# Replacements in an antibody Fv designed against a pesticin immunity protein

The target was a pesticin immunity protein from Sphingosinithalassobacter, possibly a single domain of it. The site spanned a helical segment, neighbouring strands and an acidic loop.

Target: MIAALLMLALPQDALLEETPLFDPAEVAQRLDVTSFPNSITPRREPEKSSFADYGFTQVTREGDAVALQPENGRWVFRIRLLGATGDTLRICVLDRALDGGTYFTVAPIEIAEDDDGIFRATGREITSQECR

Starting Fv: VH: QVQLQQSDAELVKPGASVKISCKASGYRRISHYIHWVKQKPEQGLEWIGYIYTQSGTTKYNEKFKGKATLTADKSSSTAYMQLNSLTSEDSAVYFCKMQRKGYWGQGTTLTVSS VL: DIVMTQSQKFMSTSLGNRVSVTCKASQNIGLMLAWFQQKPGQSPKTLIYSADLRVSGVPDRFTGSGSGTDFTLTINNVQSEDLAEYFCQQEDDGPFTFGGGTKLEIK

Folding the sequences together gives this model.
Amino acid sequence: MIAALLMLALPQDALLEETPLFDPAEVAQRLDVTSFPNSITPRREPEKSSFADYGFTQVTREGDAVALQPENGRWVFRIRLLGATGDTLRICVLDRALDGGTYFTVAPIEIAEDDDGIFRATGREITSQECR
Amino acid sequence: QVQLQQSDAELVKPGASVKISCKASGYRRISHYIHWVKQKPEQGLEWIGYIYTQSGTTKYNEKFKGKATLTADKSSSTAYMQLNSLTSEDSAVYFCKMQRKGYWGQGTTLTVSS
Amino acid sequence: DIVMTQSQKFMSTSLGNRVSVTCKASQNIGLMLAWFQQKPGQSPKTLIYSADLRVSGVPDRFTGSGSGTDFTLTINNVQSEDLAEYFCQQEDDGPFTFGGGTKLEIK
């Protein structure tokens, strides 16, 4: 129990340091998948940008990550938050064929949220020991 | 913790305008998106729009374009909603709400009466 | 616009029981669904976001579930303070629409 019950109020300065916790589902469902290289790159279409636009409509929670799959289950993207720094987020993107194909990548990317709440890759290369 | 303090209840006449404020405190980045919601007993809750307070960028529910104007003063951490050309249909409780974690203001009751 | 339907407008239960409030979206919204509690005369309070994540401080007896179009808020071991109206809201695509609400009464 915090003895900061000087009833005047909790100090506003202490509360100003609180950082919001982003949910990987929110990030995944608002990510512009055309903003970074991935398995969708060769089949990009005008005016399609989200996972849902590309048929990845089956969204499920898997531990601290979110998995996105098409209805046929032949593919999976998995998005996990690695952390935030300043105005950017770092995520771990797993991108994998599940139909017997050999495509399988795991890479960290840095993303930023625009004014419309859409996340896009910043283009800055990053590394992460927790994303491989 | 994060608080959203809204301005006091308003009693106004038809045809007038009103400006409701929403002051945020105890936050870092969470207050960058302030959403506004209308609640009438017979119609439930309606999303009005949001403002991204750092840039002033807004997004509106088409139903409220022309009725509501969202602005922000970044230096005072305050968002505003102006409602124009008021009619009795605008009588409601109006809430501001932060995006993420879902902190809500206490509400501002607007009564439009002749 | 995405229509959010809460088919039960009223529910009545006894202390200690388990109740389930349902919400159906007119299109697939993934996990982008929040649940709110509103007690009489108060502003809404967020209980659940992203379908199944409890906001800090919300009792474990509140559980969210579902994805896609069908979502459920389950209240186990109902307490007297759970007398409230419960709303869902989709946060996938604007306008971010609400369900019509479900009023929970406790006998």

Numbering runs sequentially along each chain. Initially, the heavy chain faced target E113, D114 and D115, and the light chain faced target D23, A25, Q29 and R61. Both reached target E26. All structures and binding effects were predicted from computer models of the interface, and none was measured. Each mutant was made from, and compared with, the best design so far, called the baseline.

## 1. Heavy-chain Y33L + light-chain L31K

This pair was predicted to be very harmful and was discarded. Heavy-chain Y33 had rested against target E113 and D115 and hydrogen-bonded to the D114 backbone. Light-chain L31 had packed against target A25, V59 and T60, a largely nonpolar patch that may suit lysine poorly. The mutant could not be placed reliably, and neither replacement could be blamed individually.

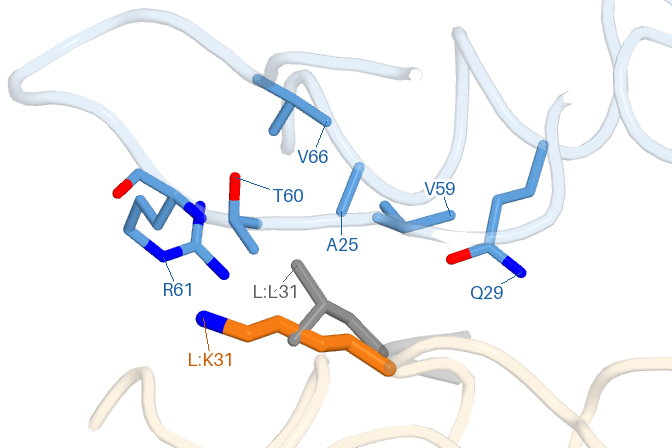
Light-chain L31K is overlaid on the earlier pose near target A25, Q29 and V59, with the old side chain gray, the new one orange and target residues blue. Throughout, dashed lines are the polar contacts of just the one model drawn; the text goes by what most predictions agree on, which may be fewer bonds.

## 2. Light-chain M32L

M32L gave a large predicted gain and became the baseline. Methionine had packed against target E26 and Q29; leucine kept these contacts and added A25. Its branched, less flexible side chain probably fitted the helix surface better. The gain came despite the loss of a salt bridge between heavy-chain R28 and target E17.

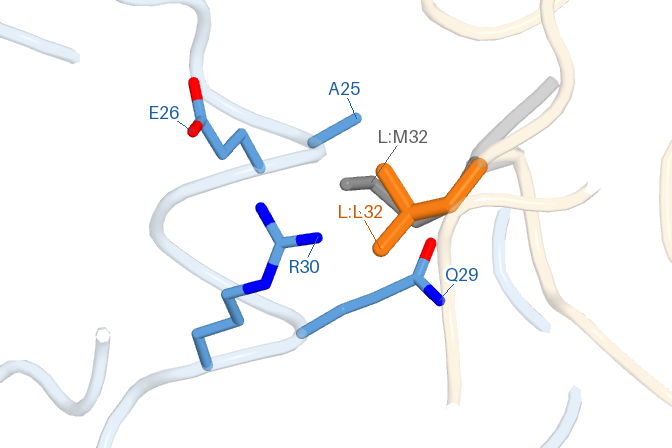
Light-chain M32L is shown with target A25, E26, Q29 and R30.

## 3. Heavy-chain Y50N + light-chain N28L + L31I + E91D

This mutant was much less likely to bind, by the model, and was dropped. The pose shifted, and heavy-chain position 50 lost its faint contact with target D115 and D116. In the light chain, L28 lacked asparagine's hydrogen bond to the target T57 backbone, and I31 no longer reached target V59 or V66. Light-chain D91 gained a salt bridge to target R30 but lay near the like-charged E26.

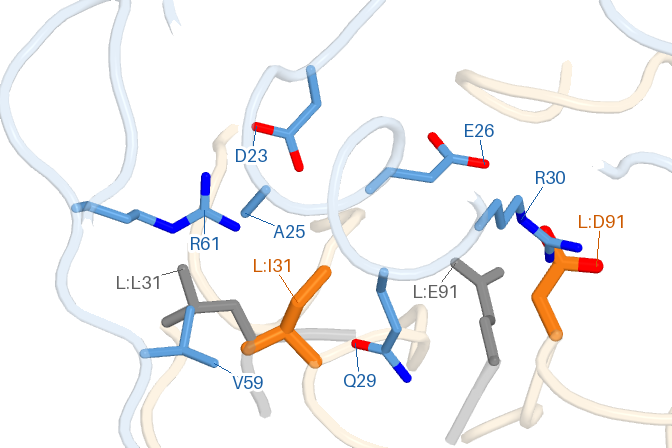
Light-chain L31I + E91D is shown with target A25, E26, Q29, R30 and V59.

## 4. Heavy-chain Y27P + light-chain S50N

A large predicted loss left the baseline unchanged. Light-chain S50 had hydrogen-bonded to target D23 and, through its backbone, to R61, whereas heavy-chain Y27 had made no stable target contact. Asparagine may have crowded the serine's site, or proline may have distorted its loop, but no dependable pose emerged to distinguish these possibilities.

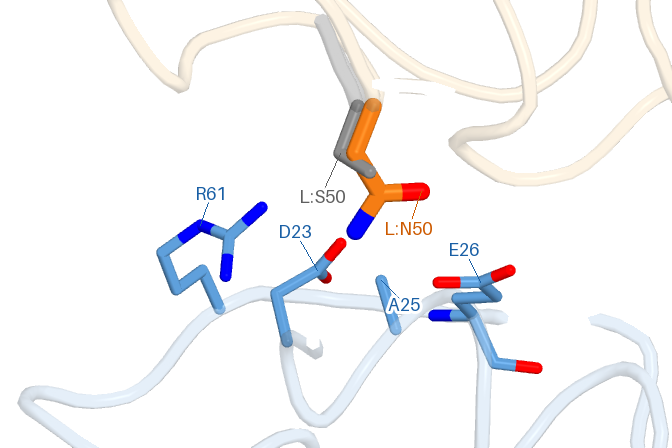
Light-chain S50N is overlaid on the earlier pose near target D23 and R61.

## 5. Light-chain L31I

On its own, L31I was predicted to be very harmful and was not kept. Isoleucine retained contact with target A25 and the backbone hydrogen bond to Q29, but lost V59 and V66. Light-chain N28 and L32 also lost contacts, with target T57 and A25 respectively. Because these isomers differ in where they branch, the patch apparently required leucine's shape as well as its hydrophobicity.

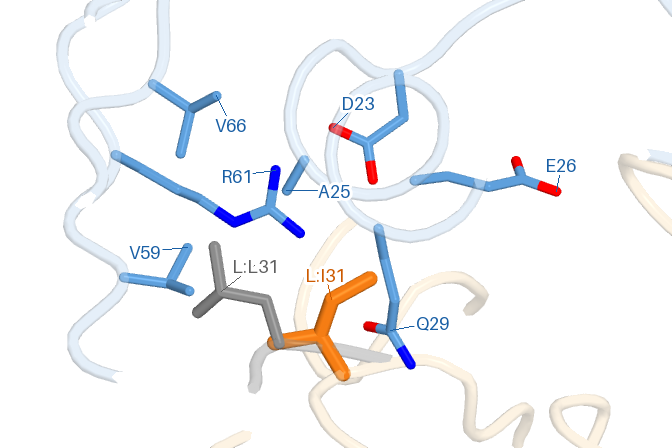
Light-chain L31I is shown with target A25, Q29, V59 and V66.

## 6. Light-chain I29V

I29V was predicted to be harmless but brought no advantage, so isoleucine stayed. Both residues hydrogen-bonded to target Q29 through their backbone, which probably explains why a slightly shorter side chain was tolerated.

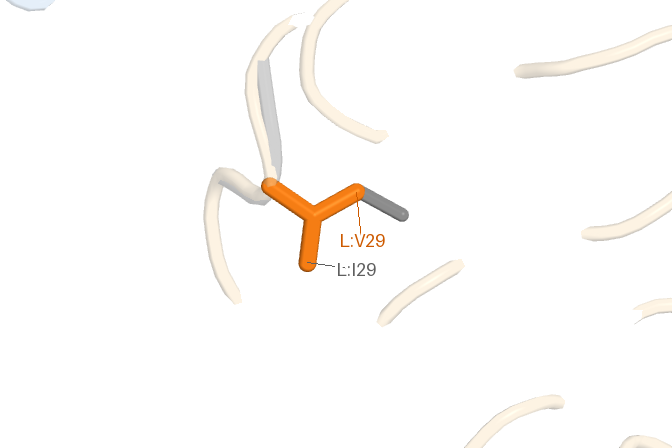
Light-chain I29V is shown, with no target residue close enough to be drawn.

## 7. Light-chain E91S

The mutant was about as likely to bind as the baseline, by the model, and was not adopted. Serine preserved the backbone hydrogen bond to target R30. Glutamate had formed no salt bridge with that arginine, so its charge seemed to contribute little.

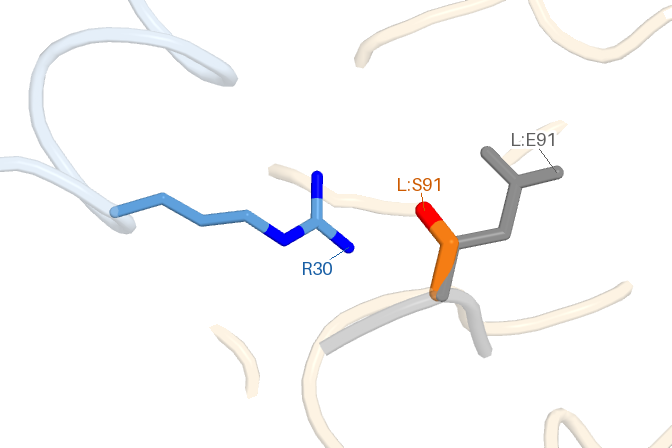
Light-chain E91S is shown with target R30.

## 8. Heavy-chain Y33F + light-chain L53R

Together these replacements produced a predicted gain and formed the new baseline. Heavy-chain F33 gave up tyrosine's hydrogen bonds to target E113 and the D114 and G117 backbone, but packed against E113, D115 and G117. This suggested that the ring could serve without its hydroxyl. Light-chain R53 traded packing on target D23 for a salt bridge, while bringing positive charge close to R61. The two contributions could not be separated.

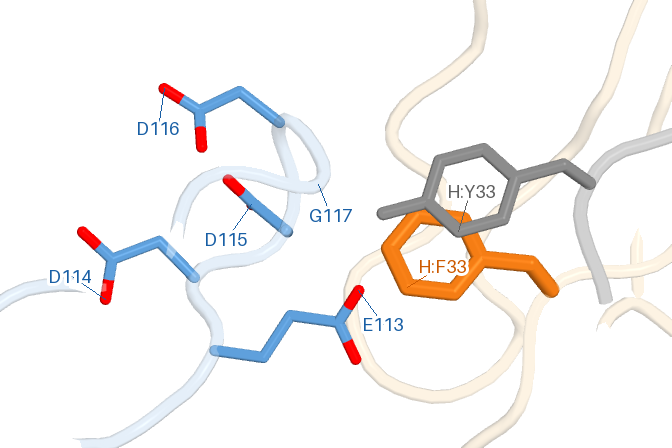
Heavy-chain Y33F is shown with target E113, D114, D115 and G117.

## 9. Heavy-chain Y50D + light-chain L31A + Y49M + R53I

This combination was predicted to be severely harmful and was set aside. With no reliable pose, explanations were tentative. Light-chain A31 was probably too small to cover target A25, V59 and R61 as leucine had. Light-chain Y49 and R53 had both engaged target D23, and heavy-chain D50 introduced negative charge where tyrosine had grazed target D115 and D116.

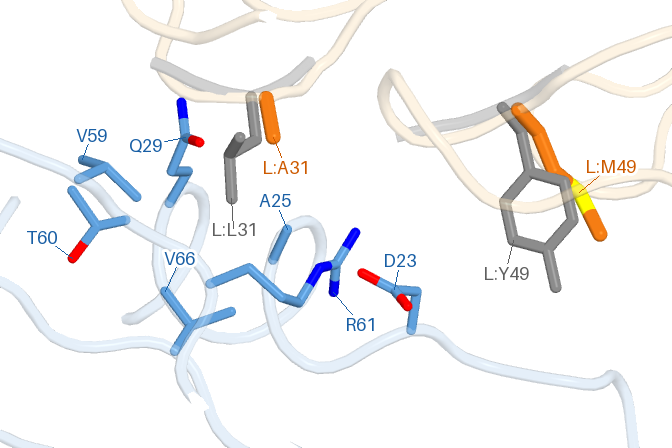
Light-chain L31A + Y49M is overlaid on the earlier pose near target D23, A25, V59 and R61.

## 10. Light-chain D92I

D92I brought neither a predicted gain nor a loss, and the baseline stood. Aspartate had hydrogen-bonded to target Q29, whereas isoleucine only brushed Q29 and R30. That bond therefore appeared dispensable.

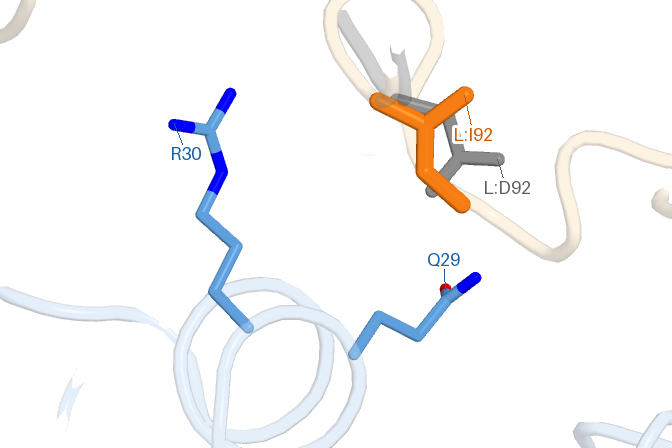
Light-chain D92I is shown with target Q29 and R30.

## 11. Heavy-chain Y52R + T57A + light-chain R53L + D92L

This mutant was more likely to bind, by the model, and all its replacements were carried forward. Heavy-chain Y52 had simply packed against target D115; arginine added a salt bridge to it and hydrogen bonds to the E113 and D114 backbone. Heavy-chain A57 still touched target D115 but lost threonine's hydrogen bond. Light-chain L53 returned to packing against target D23 and R61, and light-chain L92 lost aspartate's bond to target Q29. Elsewhere, heavy-chain Q99 gained a hydrogen bond to target E26. Matching arginine to the acidic loop was a plausible source of the gain, although no mutant isolated it.

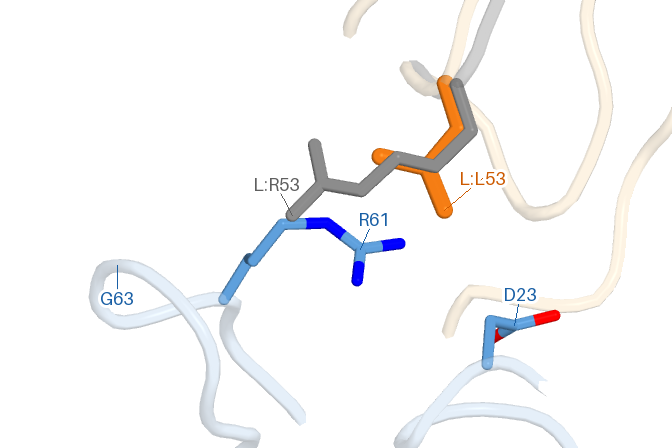
Light-chain R53L is shown with target D23, R61 and G63.

## 12. Light-chain I29F + L31N

The pair caused a large predicted loss and was rejected. Light-chain F29 lost the backbone hydrogen bond to target Q29, perhaps because its bulk displaced the loop. Light-chain N31 gained a side-chain bond to target Q29 and still touched V59, but lost A25, T60 and R61. The added polar contact apparently did not compensate for these losses.

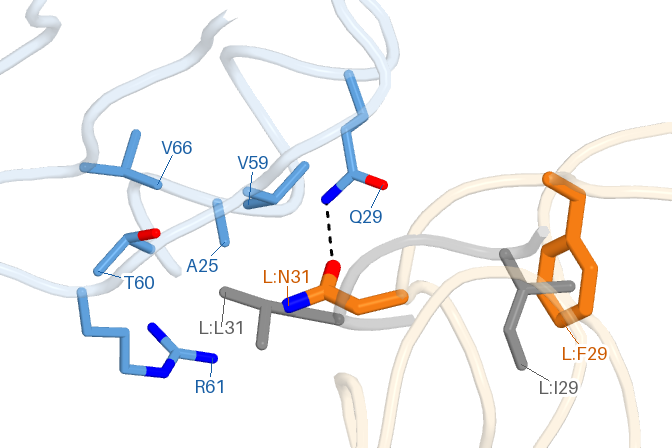
Light-chain I29F + L31N is shown with target A25, Q29, V59, T60 and R61.

## 13. Heavy-chain S31D + R100Y + light-chain G30S + L53I

By the model, this mutant was far less likely to bind, and it was abandoned. It yielded no trustworthy pose. Heavy-chain R100 had packed against target F22 and formed salt bridges with E26 and E113, which neutral tyrosine could not reproduce. Heavy-chain D31 added an acid where serine had skimmed target D87 and E113. The light-chain replacements altered residues that had lain beside target Q29 and V59 (position 30) and against D23 and R61 (position 53).

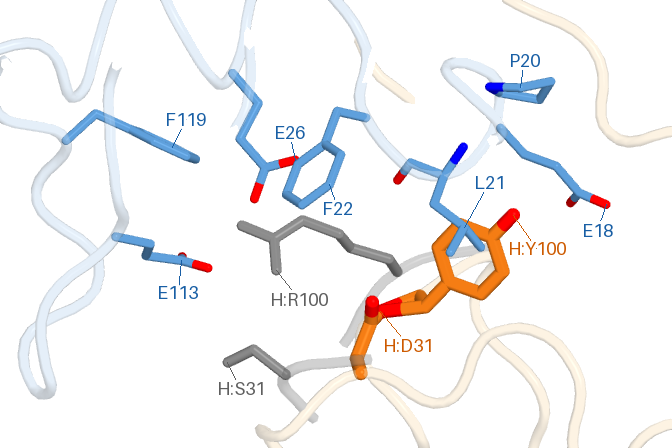
Heavy-chain S31D + R100Y is overlaid on the earlier pose near target F22, E26 and E113.

## 14. Light-chain L32Y + Y49I + S50F + L53Y

These replacements were predicted to be highly harmful, and none was kept. Light-chain L32 had fitted against target A25, E26 and Q29, while light-chain Y49, S50 and L53 had surrounded target D23. The new aromatic rings may have overcrowded this surface, and phenylalanine lacked serine's hydrogen-bonding hydroxyl. No credible pose was available to confirm this.

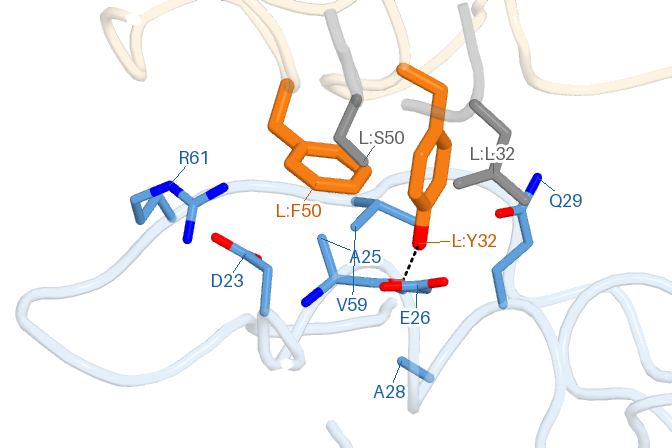
Light-chain L32Y + S50F is shown with target D23, A25, E26, Q29 and R61.

## 15. Heavy-chain R29V + light-chain I29V + G30V + D52I

The result was a large predicted loss, so the baseline was retained. Light-chain I52 still touched target R61 but lacked aspartate's salt bridge. Light-chain V30 packed against target Q29, which glycine had only grazed, and the pose shifted. Light-chain V29 lost its backbone bond to target Q29; since I29V alone had been tolerated, the accompanying replacements were probably responsible. Heavy-chain position 29 made little contact before or after.

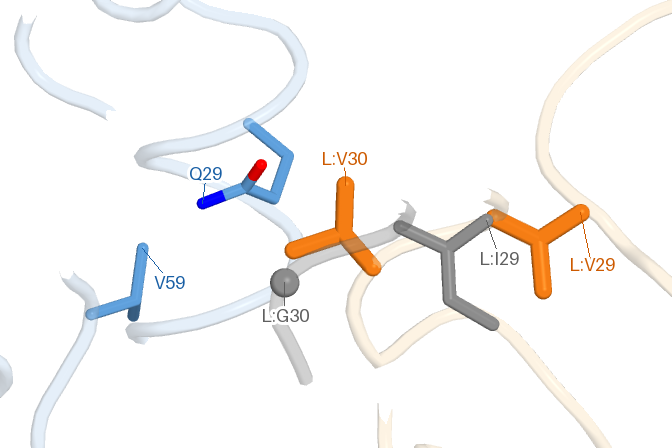
Light-chain I29V + G30V is shown with target Q29 and V59.

## The best design and the target's preferences

Mutant 11 was the best overall and was much more likely to bind than the starting Fv, by the model. Its interface was predicted with confidence. It carried heavy-chain Y33F + Y52R + T57A and light-chain M32L + D92L.

Final Fv: VH: QVQLQQSDAELVKPGASVKISCKASGYRRISHFIHWVKQKPEQGLEWIGYIRTQSGATKYNEKFKGKATLTADKSSSTAYMQLNSLTSEDSAVYFCKMQRKGYWGQGTTLTVSS VL: DIVMTQSQKFMSTSLGNRVSVTCKASQNIGLLLAWFQQKPGQSPKTLIYSADLRVSGVPDRFTGSGSGTDFTLTINNVQSEDLAEYFCQQELDGPFTFGGGTKLEIK

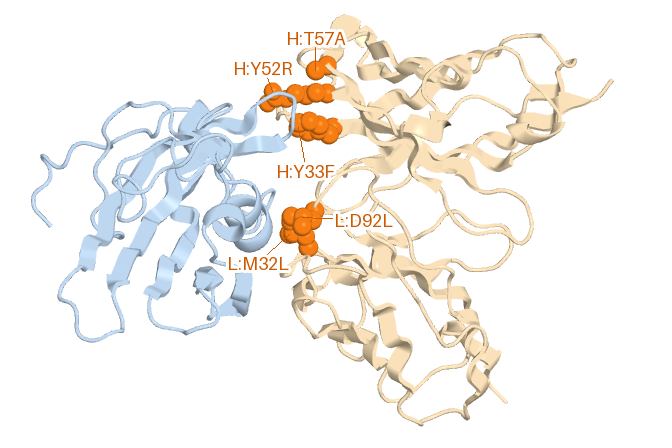
The final complex is shown with the target pale blue, the binder pale orange and side chains differing from the start as orange spheres.

The predictions most clearly favored leucine at light-chain positions 31 and 32, covering target A25, E26, Q29 and V59. Single replacements supported both choices. Light-chain positions 91 and 92 were more permissive, and position 29 accepted isoleucine or valine.

Evidence for the remaining positions came from combined replacements and modelled contacts. The predictions favored arginine at heavy-chain positions 52 and 100, facing target D115, E113 and E26, and an aromatic ring at heavy-chain position 33. In the light chain, they favored keeping polar N28 by the target T57 backbone, small S50 by target D23 and acidic D52 by target R61.

They argued against β-branching at light-chain position 31 and, less directly, against small or polar residues there, bulky rings at light-chain positions 29, 32 and 50, and added negative charge facing the target's acidic loops.